The target was RuvC, the crossover junction endodeoxyribonuclease that resolves Holliday junctions in DNA. The site was a largely hydrophobic helical surface, bordered by loops and a few charged side chains.

Target sequence: MLGSVVKVLGIDPGLSATGFGLIDGDLKVLDYGVVKTRKGDLGERLSKIYDAVEGLLETHRPTWAVLESVIYHKNVNSALLLGAARGVTLLALHRKKVRIAEFSPTAVKLAVTGNGRASKGQVAYMVKRIFGLEESDLQDHITDALAVALTLVLKGNDLLA

Starting minibinder, 63 residues: MTKKEMIEAVKELLDEYKQSKRMYRLLLILAKKVFAQGESVEFILNYLISVMKANGIKPKSEQ

The predicted pose of the binder on its target:
Amino acid sequence: MLGSVVKVLGIDPGLSATGFGLIDGDLKVLDYGVVKTRKGDLGERLSKIYDAVEGLLETHRPTWAVLESVIYHKNVNSALLLGAARGVTLLALHRKKVRIAEFSPTAVKLAVTGNGRASKGQVAYMVKRIFGLEESDLQDHITDALAVALTLVLKGNDLLA
Amino acid sequence: MTKKEMIEAVKELLDEYKQSKRMYRLLLILAKKVFAQGESVEFILNYLISVMKANGIKPKSEQ
Repeated sequence: MLGSVVKVLGIDPGLSATGFGLIDGDLKVLDYGVVKTRKGDLGERLSKIYDAVEGLLETHRPTWAVLESVIYHKNVNSALLLGAARGVTLLALHRKKVRIAEFSPTAVKLAVTGNGRASKGQVAYMVKRIFGLEESDLQDHITDALAVALTLVLKGNDLLA
Repeated sequence: MTKKEMIEAVKELLDEYKQSKRMYRLLLILAKKVFAQGESVEFILNYLISVMKANGIKPKSEQ
């Protein structure tokens, strides 16, 4: 793997907040943040997420984008809104021809902490230690996005640039 | 424990496992990053063992 040439964009979709984290193959953090939307028209909120993701792809031109797989949601409304945010994210990635990888929550926990049954707090702790991001105001969406990006780098298979 | 001593301990551990040159390099980078944030060498070694196990990386002694 060509470390500093490969760029991996992790995305944690959510209607109110979509987190992102960009790392290279040597685990250097290149960018991170959150796209927030306010309550209101669903179409306008989804359009903002789409435009933001598209802008990230244009700015950074990542080699890979990575998302966490969706598993069971017991709240139907939350599942529908997550699905909508995820859908516009995937559409932006596909239209920009970015390679897409997905990992289960268990796979992310296992890769980041070595324990597939780790808590989200344990994942966030390790992400902050690995990337030197000890600021207490980092949102969970940012650490979740970095975690899924880290998972692809550690899996390592076909990340060659 | 010094950074140099941590690196030597980590290399001694990693040399006990069958793994690619790429993964060896990444695990060493991981160790350095976590050490820079103040974690003990004991924590780092246990963490790396867990990560190697999670990636199907096995000790040389098992083969």

All structures and outcomes here were computed, with each predicted complex judged at its interface, and nothing was measured. The binder met the target mainly through its second and third helices. Each candidate carried two mutations and was compared with the parent sequence, the best design up to that point.

The first candidate changed Y to M at position 47 and S to N at position 50, and was predicted to bind far more weakly. In the binder's third helix, Y47 had hydrogen-bonded to the backbone of target V112 and rested against T113 and M126, while S50 lay against target G114. No reliable complex emerged. Methionine has neither the ring nor the hydroxyl of tyrosine, but either mutation could have been responsible.

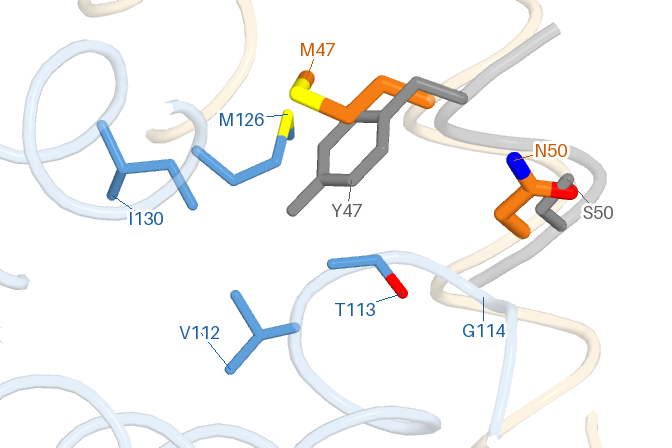
Y to M at 47 and S to N at 50 are shown with target V112, T113, G114 and M126, with old side chains gray, new ones orange and target residues blue. Throughout, dashed lines are the polar contacts of just the one model drawn; a bond that most other predictions lack is treated as absent in the text.

With I to V at position 7 and S to A at position 50, predicted affinity was about unchanged. Position 7, in the first helix, had no steady target contact either way. Alanine lay against target G114 just as serine had, suggesting that the hydroxyl was dispensable. The parent sequence was kept.

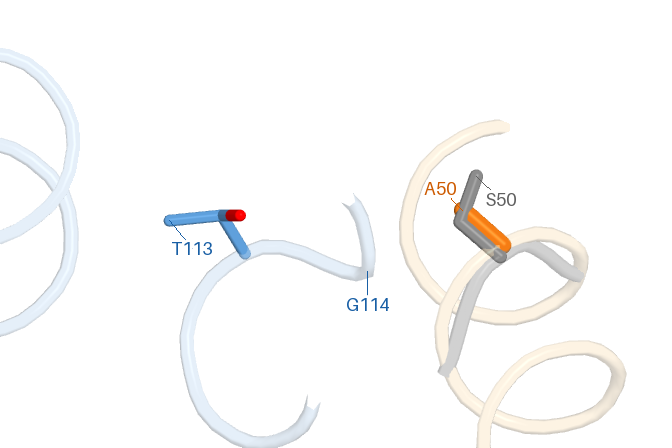
S to A at 50 is shown beside target T113 and G114.

Q to L at position 37, together with S to N at position 50, was predicted to impair binding severely. At the end of the second helix, leucine still touched target R129 but lost glutamine's backbone hydrogen bond to it and the contact with G132. Binder N50 stayed against target G114. Elsewhere, binder K33 lost its hydrogen bond to the target L27 backbone and binder F43 left target M126, so the disturbance seemed to spread.

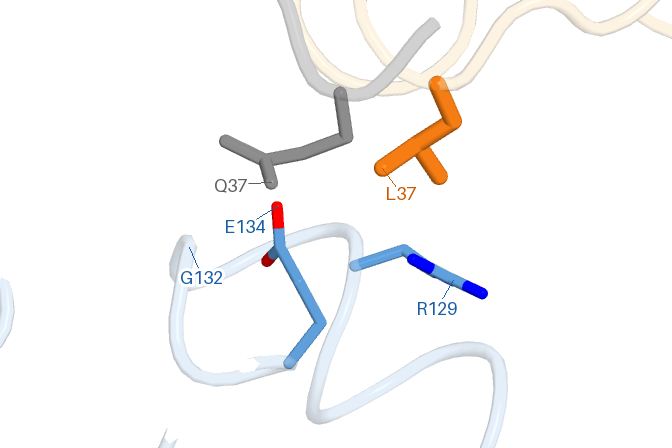
Q to L at 37 is shown with target R129, G132 and E134.

Predicted affinity fell sharply with I to L at position 29 and A to K at position 54. Binder I29 had leaned on target D26, and binder A54 on target L110. The mutant could not be placed with confidence. A long, charged lysine may have been hard to fit against a leucine, though its effect was not isolated.

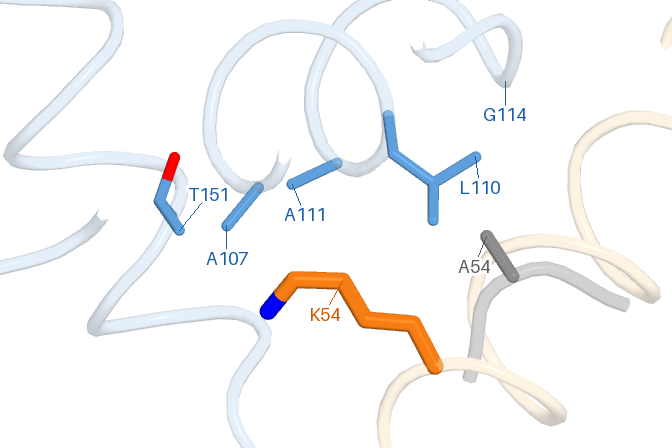
A to K at 54 is shown near target L110, A111 and G114.

For K to A at position 33 with S to A at position 50, the predicted effect was strongly negative. Binder K33 had hydrogen-bonded to the target L27 backbone while lying along L27 and I130. Alanine only grazed target R129 and I130, and position 50 lost its contact too. Since A50 had been tolerated earlier, removing the lysine was the likelier cause.

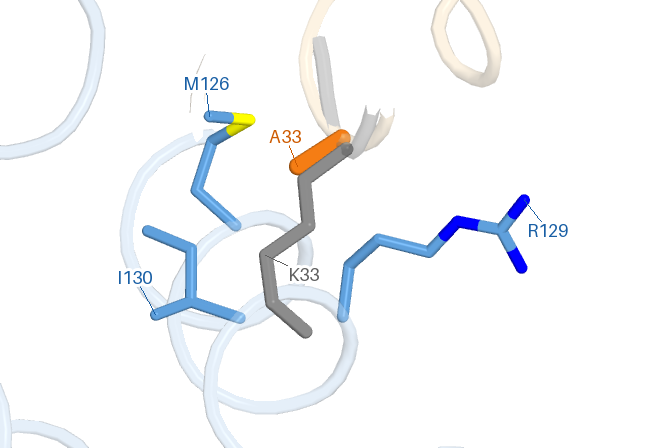
K to A at 33 is shown with target M126, R129 and I130, the old binder overlaid on the new pose.

The next candidate, V to L at position 51 and P to K at position 59, was predicted to improve binding. In the third helix, V51 had brushed target A111 and G114, whereas leucine lightly touched the whole stretch from L110 to G114. Loop position 59 made no steady contact before or after. Binder I29 gained target L27 and binder A54 gained target G114, although Q37 and S50 each lost a contact. Leucine's reach may have helped seat the helix, but the credit belonged to the pair, and both mutations entered the parent sequence.

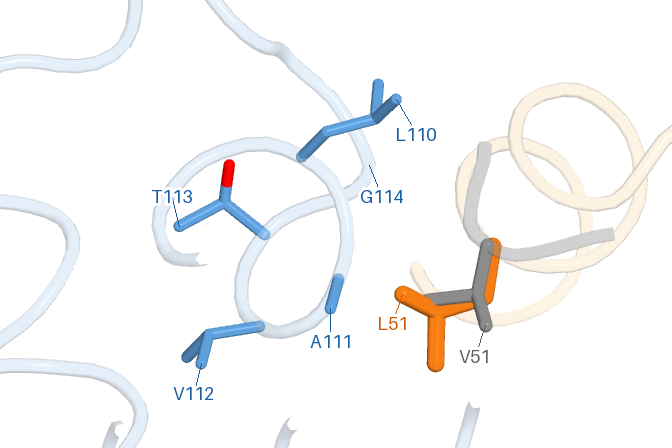
V to L at 51 is shown along target L110 through G114.

Changing Q to Y at position 37 and E to Y at position 39 was predicted to diminish binding greatly. Binder Y37 hydrogen-bonded to target E134 but gave up the backbone bond to R129. In the adjoining loop, binder Y39 settled against target Y125 and M126, losing glutamate's hydrogen bond to Y125 and salt bridge with R129. The aromatic contacts apparently could not replace those polar links.

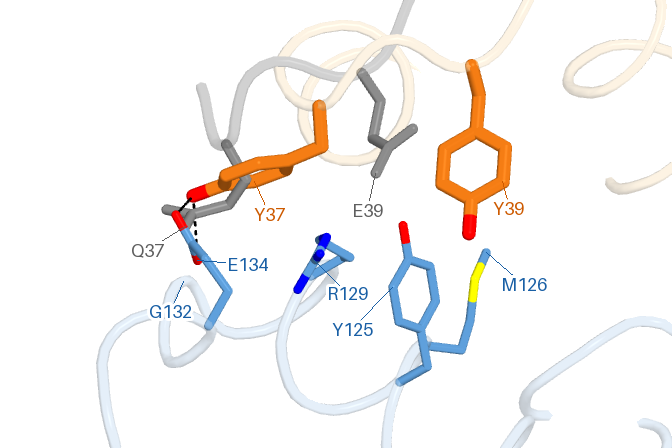
Q to Y at 37 and E to Y at 39 are shown with target Y125, M126, R129 and E134.

L to Y at position 51 with A to H at position 54 was predicted to bind more weakly. Binder Y51 reached target A111 and L154 and hydrogen-bonded to the L154 backbone, while binder H54 bonded to the target G114 backbone. However, binder Y47 lost its bond to target V112, and binder I29 left target L27. The larger rings may have won new bonds at the expense of the existing fit.

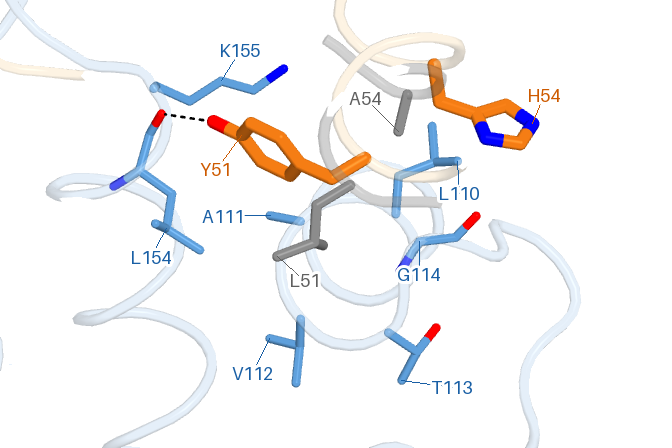
L to Y at 51 and A to H at 54 are shown with target L110, A111, G114 and L154.

A large drop in predicted affinity followed R to Y at position 25 and K to M at position 33. No dependable pose was found. Both mutations removed positive charge from the second helix, where R25 had formed a salt bridge with target D26. Methionine could mimic lysine's greasy stem, but not the amine that could bond to the target L27 backbone.

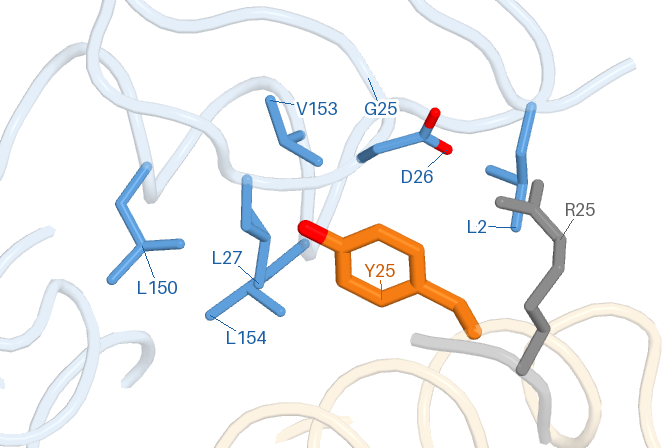
R to Y at 25 is shown near target G25, D26 and L27.

L to F at position 26 and A to L at position 54 were together predicted to impair binding heavily. Binder F26 kept leucine's contacts with target L27 and V153 and added L154, and binder L54 touched target L110, A111 and K155. Yet binder R22 lost its hydrogen bond to the target V153 backbone, and binder I29 left target D26 and L27. The extra bulk plausibly displaced the second helix.

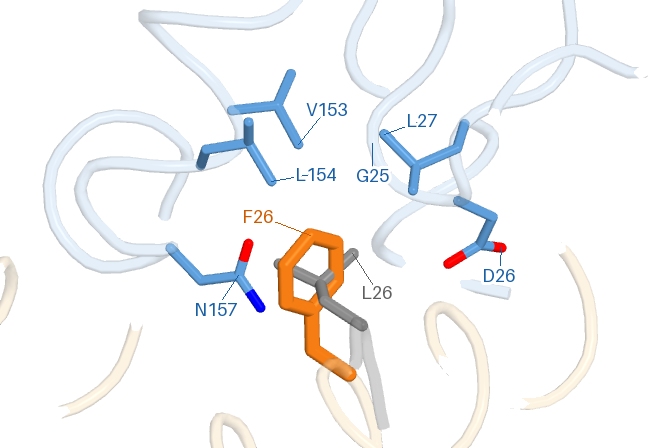
L to F at 26 is shown with target L27, V153 and L154.

The candidate with L to K at position 26 and Y to M at position 47 was predicted to bind much more weakly. Its placement was uncertain. Lysine put a charge where leucine had nestled against target L27 and V153, and methionine again removed the group that bonded to target V112, so both helices may have suffered.

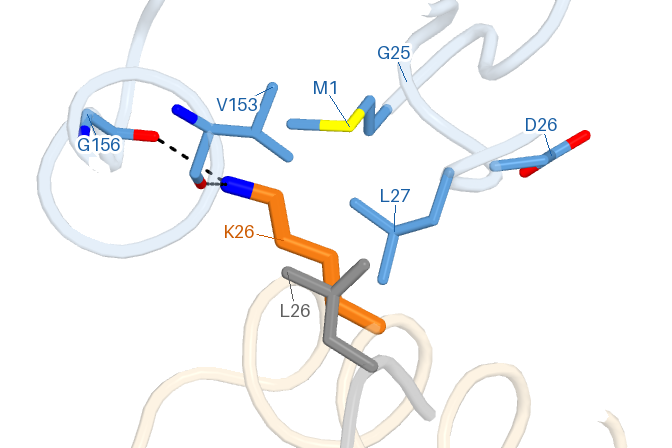
L to K at 26 is shown near target D26, L27 and V153.

Predicted affinity increased with M to F at position 23 and Q to N at position 37. Binder F23 only skimmed target L154, as methionine had. Binder N37 kept the backbone hydrogen bond and contact with target R129, and added a bond to that residue's backbone. Binder F43 also gained target Y125. The shorter amide seemed well matched to this spot, though it was never tested alone. Both mutations joined the parent sequence.

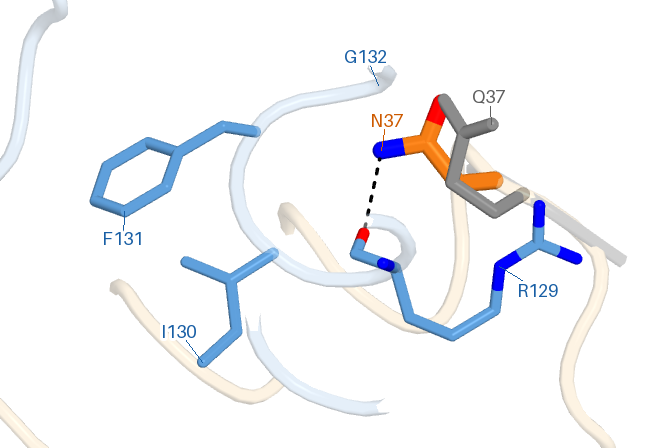
Q to N at 37 is shown with target R129, I130 and G132.

S to A at position 50 plus L to A at position 51 was predicted to diminish binding substantially. Binder A50 still grazed target G114, but A51 lost all of leucine's light contacts with target L110 through G114. Further off, binder R22 lost its bond to target V153. Given the earlier tolerance of A50, this suggested that position 51 mattered more than its faint contacts implied.

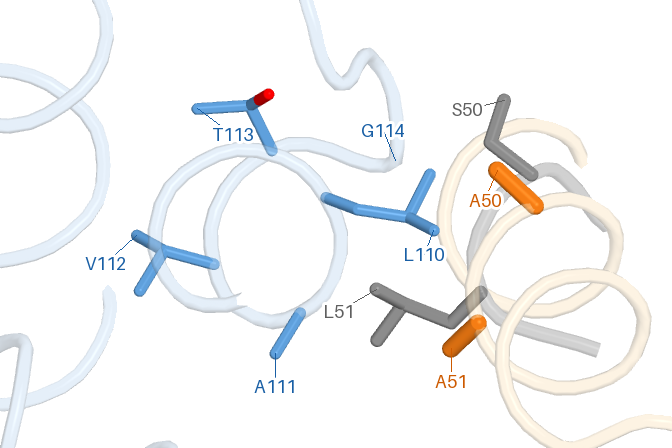
L to A at 51 and S to A at 50 are shown along target L110 through G114.

The predicted effect of R to H at position 25 and F to S at position 43 was very negative. In this parent sequence R25 only brushed target M1 and D26, whereas F43, in the third helix, rested against target Y125 and M126. Neither replacement held a steady contact, and the binder shifted. Losing the phenyl ring probably removed an important hydrophobic support.

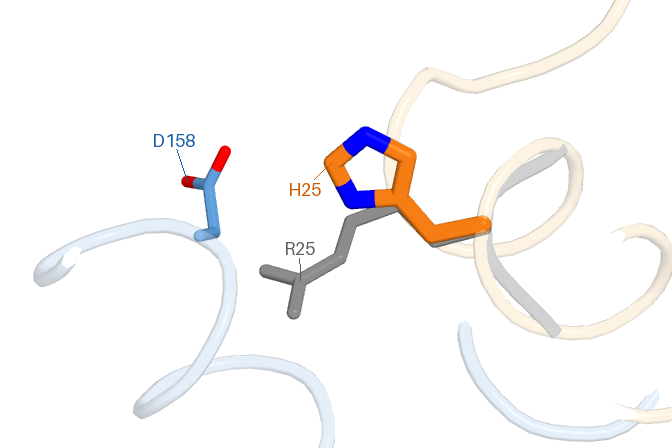
R to H at 25 is shown with target D158, the old binder overlaid on the new pose.

With F to I at position 43 and A to Y at position 54, predicted affinity decreased steeply. Though hydrophobic, isoleucine did not keep the contacts with target Y125 and M126, hinting that size and shape mattered. Binder Y54 stayed on target L110 but traded G114 for K155. Despite some new contacts, binder R22 lost its bond to target V153, and binder N37 its backbone bond to target R129.

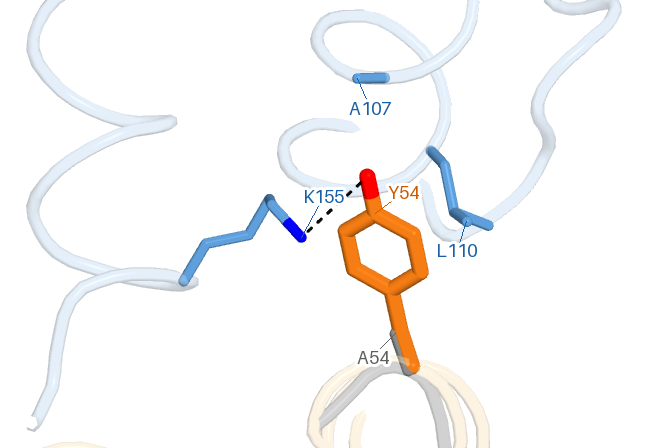
A to Y at 54 is shown with target A107, L110 and K155, the old binder overlaid on the new pose.

R to Q at position 22 and E to Y at position 39 gave a candidate predicted to bind far more weakly. Binder R22 had hydrogen-bonded to the backbones of target V153 and G156, and binder E39 to target Y125. The binder adopted a different pose, with Q22 against target A111, L154 and K155 and Y39 making no steady contact. The original residues may have pinned opposite edges of the interface.

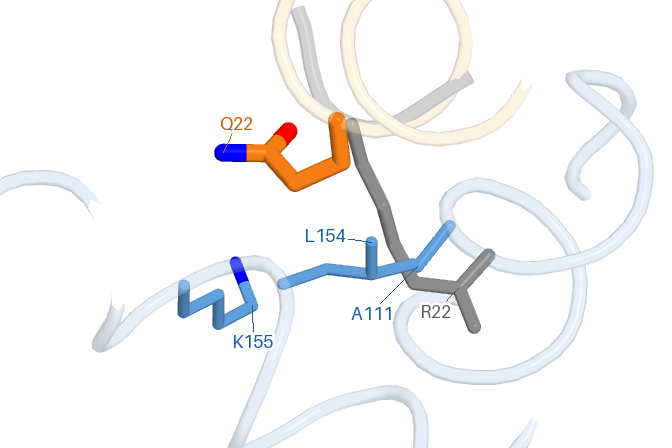
R to Q at 22 is shown with target A111, L154 and K155, the old binder overlaid on the new pose.

Swapping R to F at position 22 and K to L at position 33 was predicted to impair binding badly. No convincing arrangement was obtained. Neither new side chain could donate a hydrogen bond, which probably cost the second helix its links to the target backbone at V153, G156 and L27.

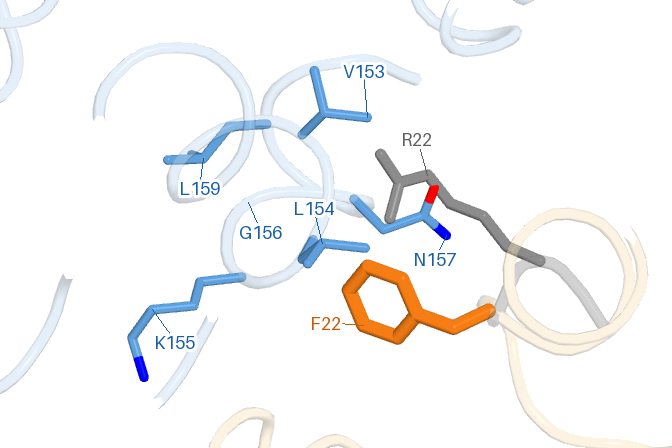
R to F at 22 is shown near target V153, G156 and N157.

L to E at position 26 with N to E at position 37 lowered predicted affinity greatly. Binder E26 made only glancing contact with target L27, V153 and their neighbors, as might be expected of a charge on a greasy patch. Binder E37 kept its own backbone bond to target R129 but lost asparagine's additional bond, and formed no salt bridge. Binder E39 and F43 also lost their packing against target Y125.

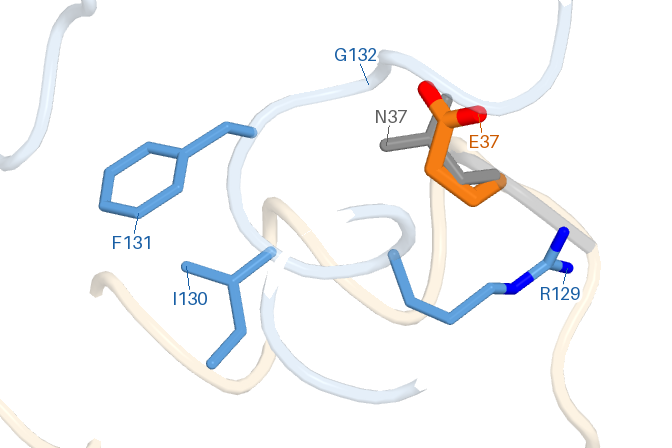
N to E at 37 is shown with target R129, I130 and G132.

For L to D at position 26 and K to R at position 33, the predicted effect was severely negative. The complex could not be modelled with confidence. Aspartate brought another charge to the patch formed by target L27 and V153, close to the acidic D26. Arginine preserved lysine's charge, but this pairing could not show whether it was acceptable alone.

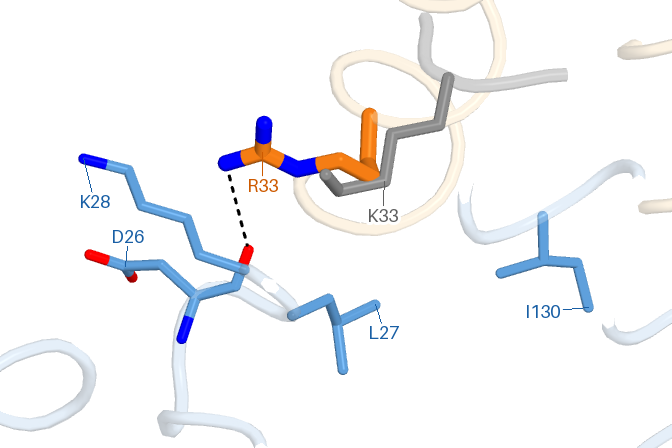
K to R at 33 is shown near target D26, L27 and I130.

The best design overall carried M to F at position 23, Q to N at position 37, V to L at position 51 and P to K at position 59. It had a confidently modelled interface and was predicted to bind far more tightly than the start.

Final sequence: MTKKEMIEAVKELLDEYKQSKRFYRLLLILAKKVFANGESVEFILNYLISLMKANGIKKKSEQ

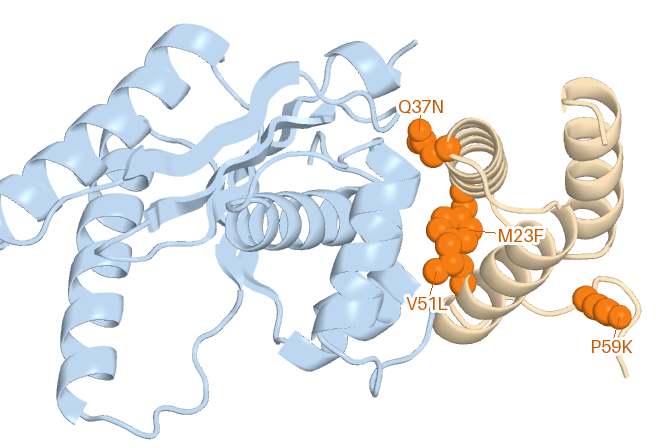
The final complex is shown with the target pale blue, the binder pale orange and the side chains that differ from the start as orange spheres.

Allowing that mutations always came in pairs, the predictions favored a hydrophobic center held by specific hydrogen bonds. On the binder's second helix, aliphatic L26, I29, L30 and V34 covered the target surface around L27, I130 and V153. On the third, they favored aromatic F43 against target Y125 and M126, Y47 bonding to the target V112 backbone, and a medium-sized leucine at 51. Around these, they favored long donors at R22 and K33 to reach target backbone, a short amide at 37 beside target R129, and glutamate at 39 for target Y125.

The predictions disfavored candidates with charge or extra bulk at binder position 26, larger residues than serine at 50 or alanine at 54, or the loss of those rings and hydrogen bonds. New contacts were seldom predicted to help when they came at the cost of established ones.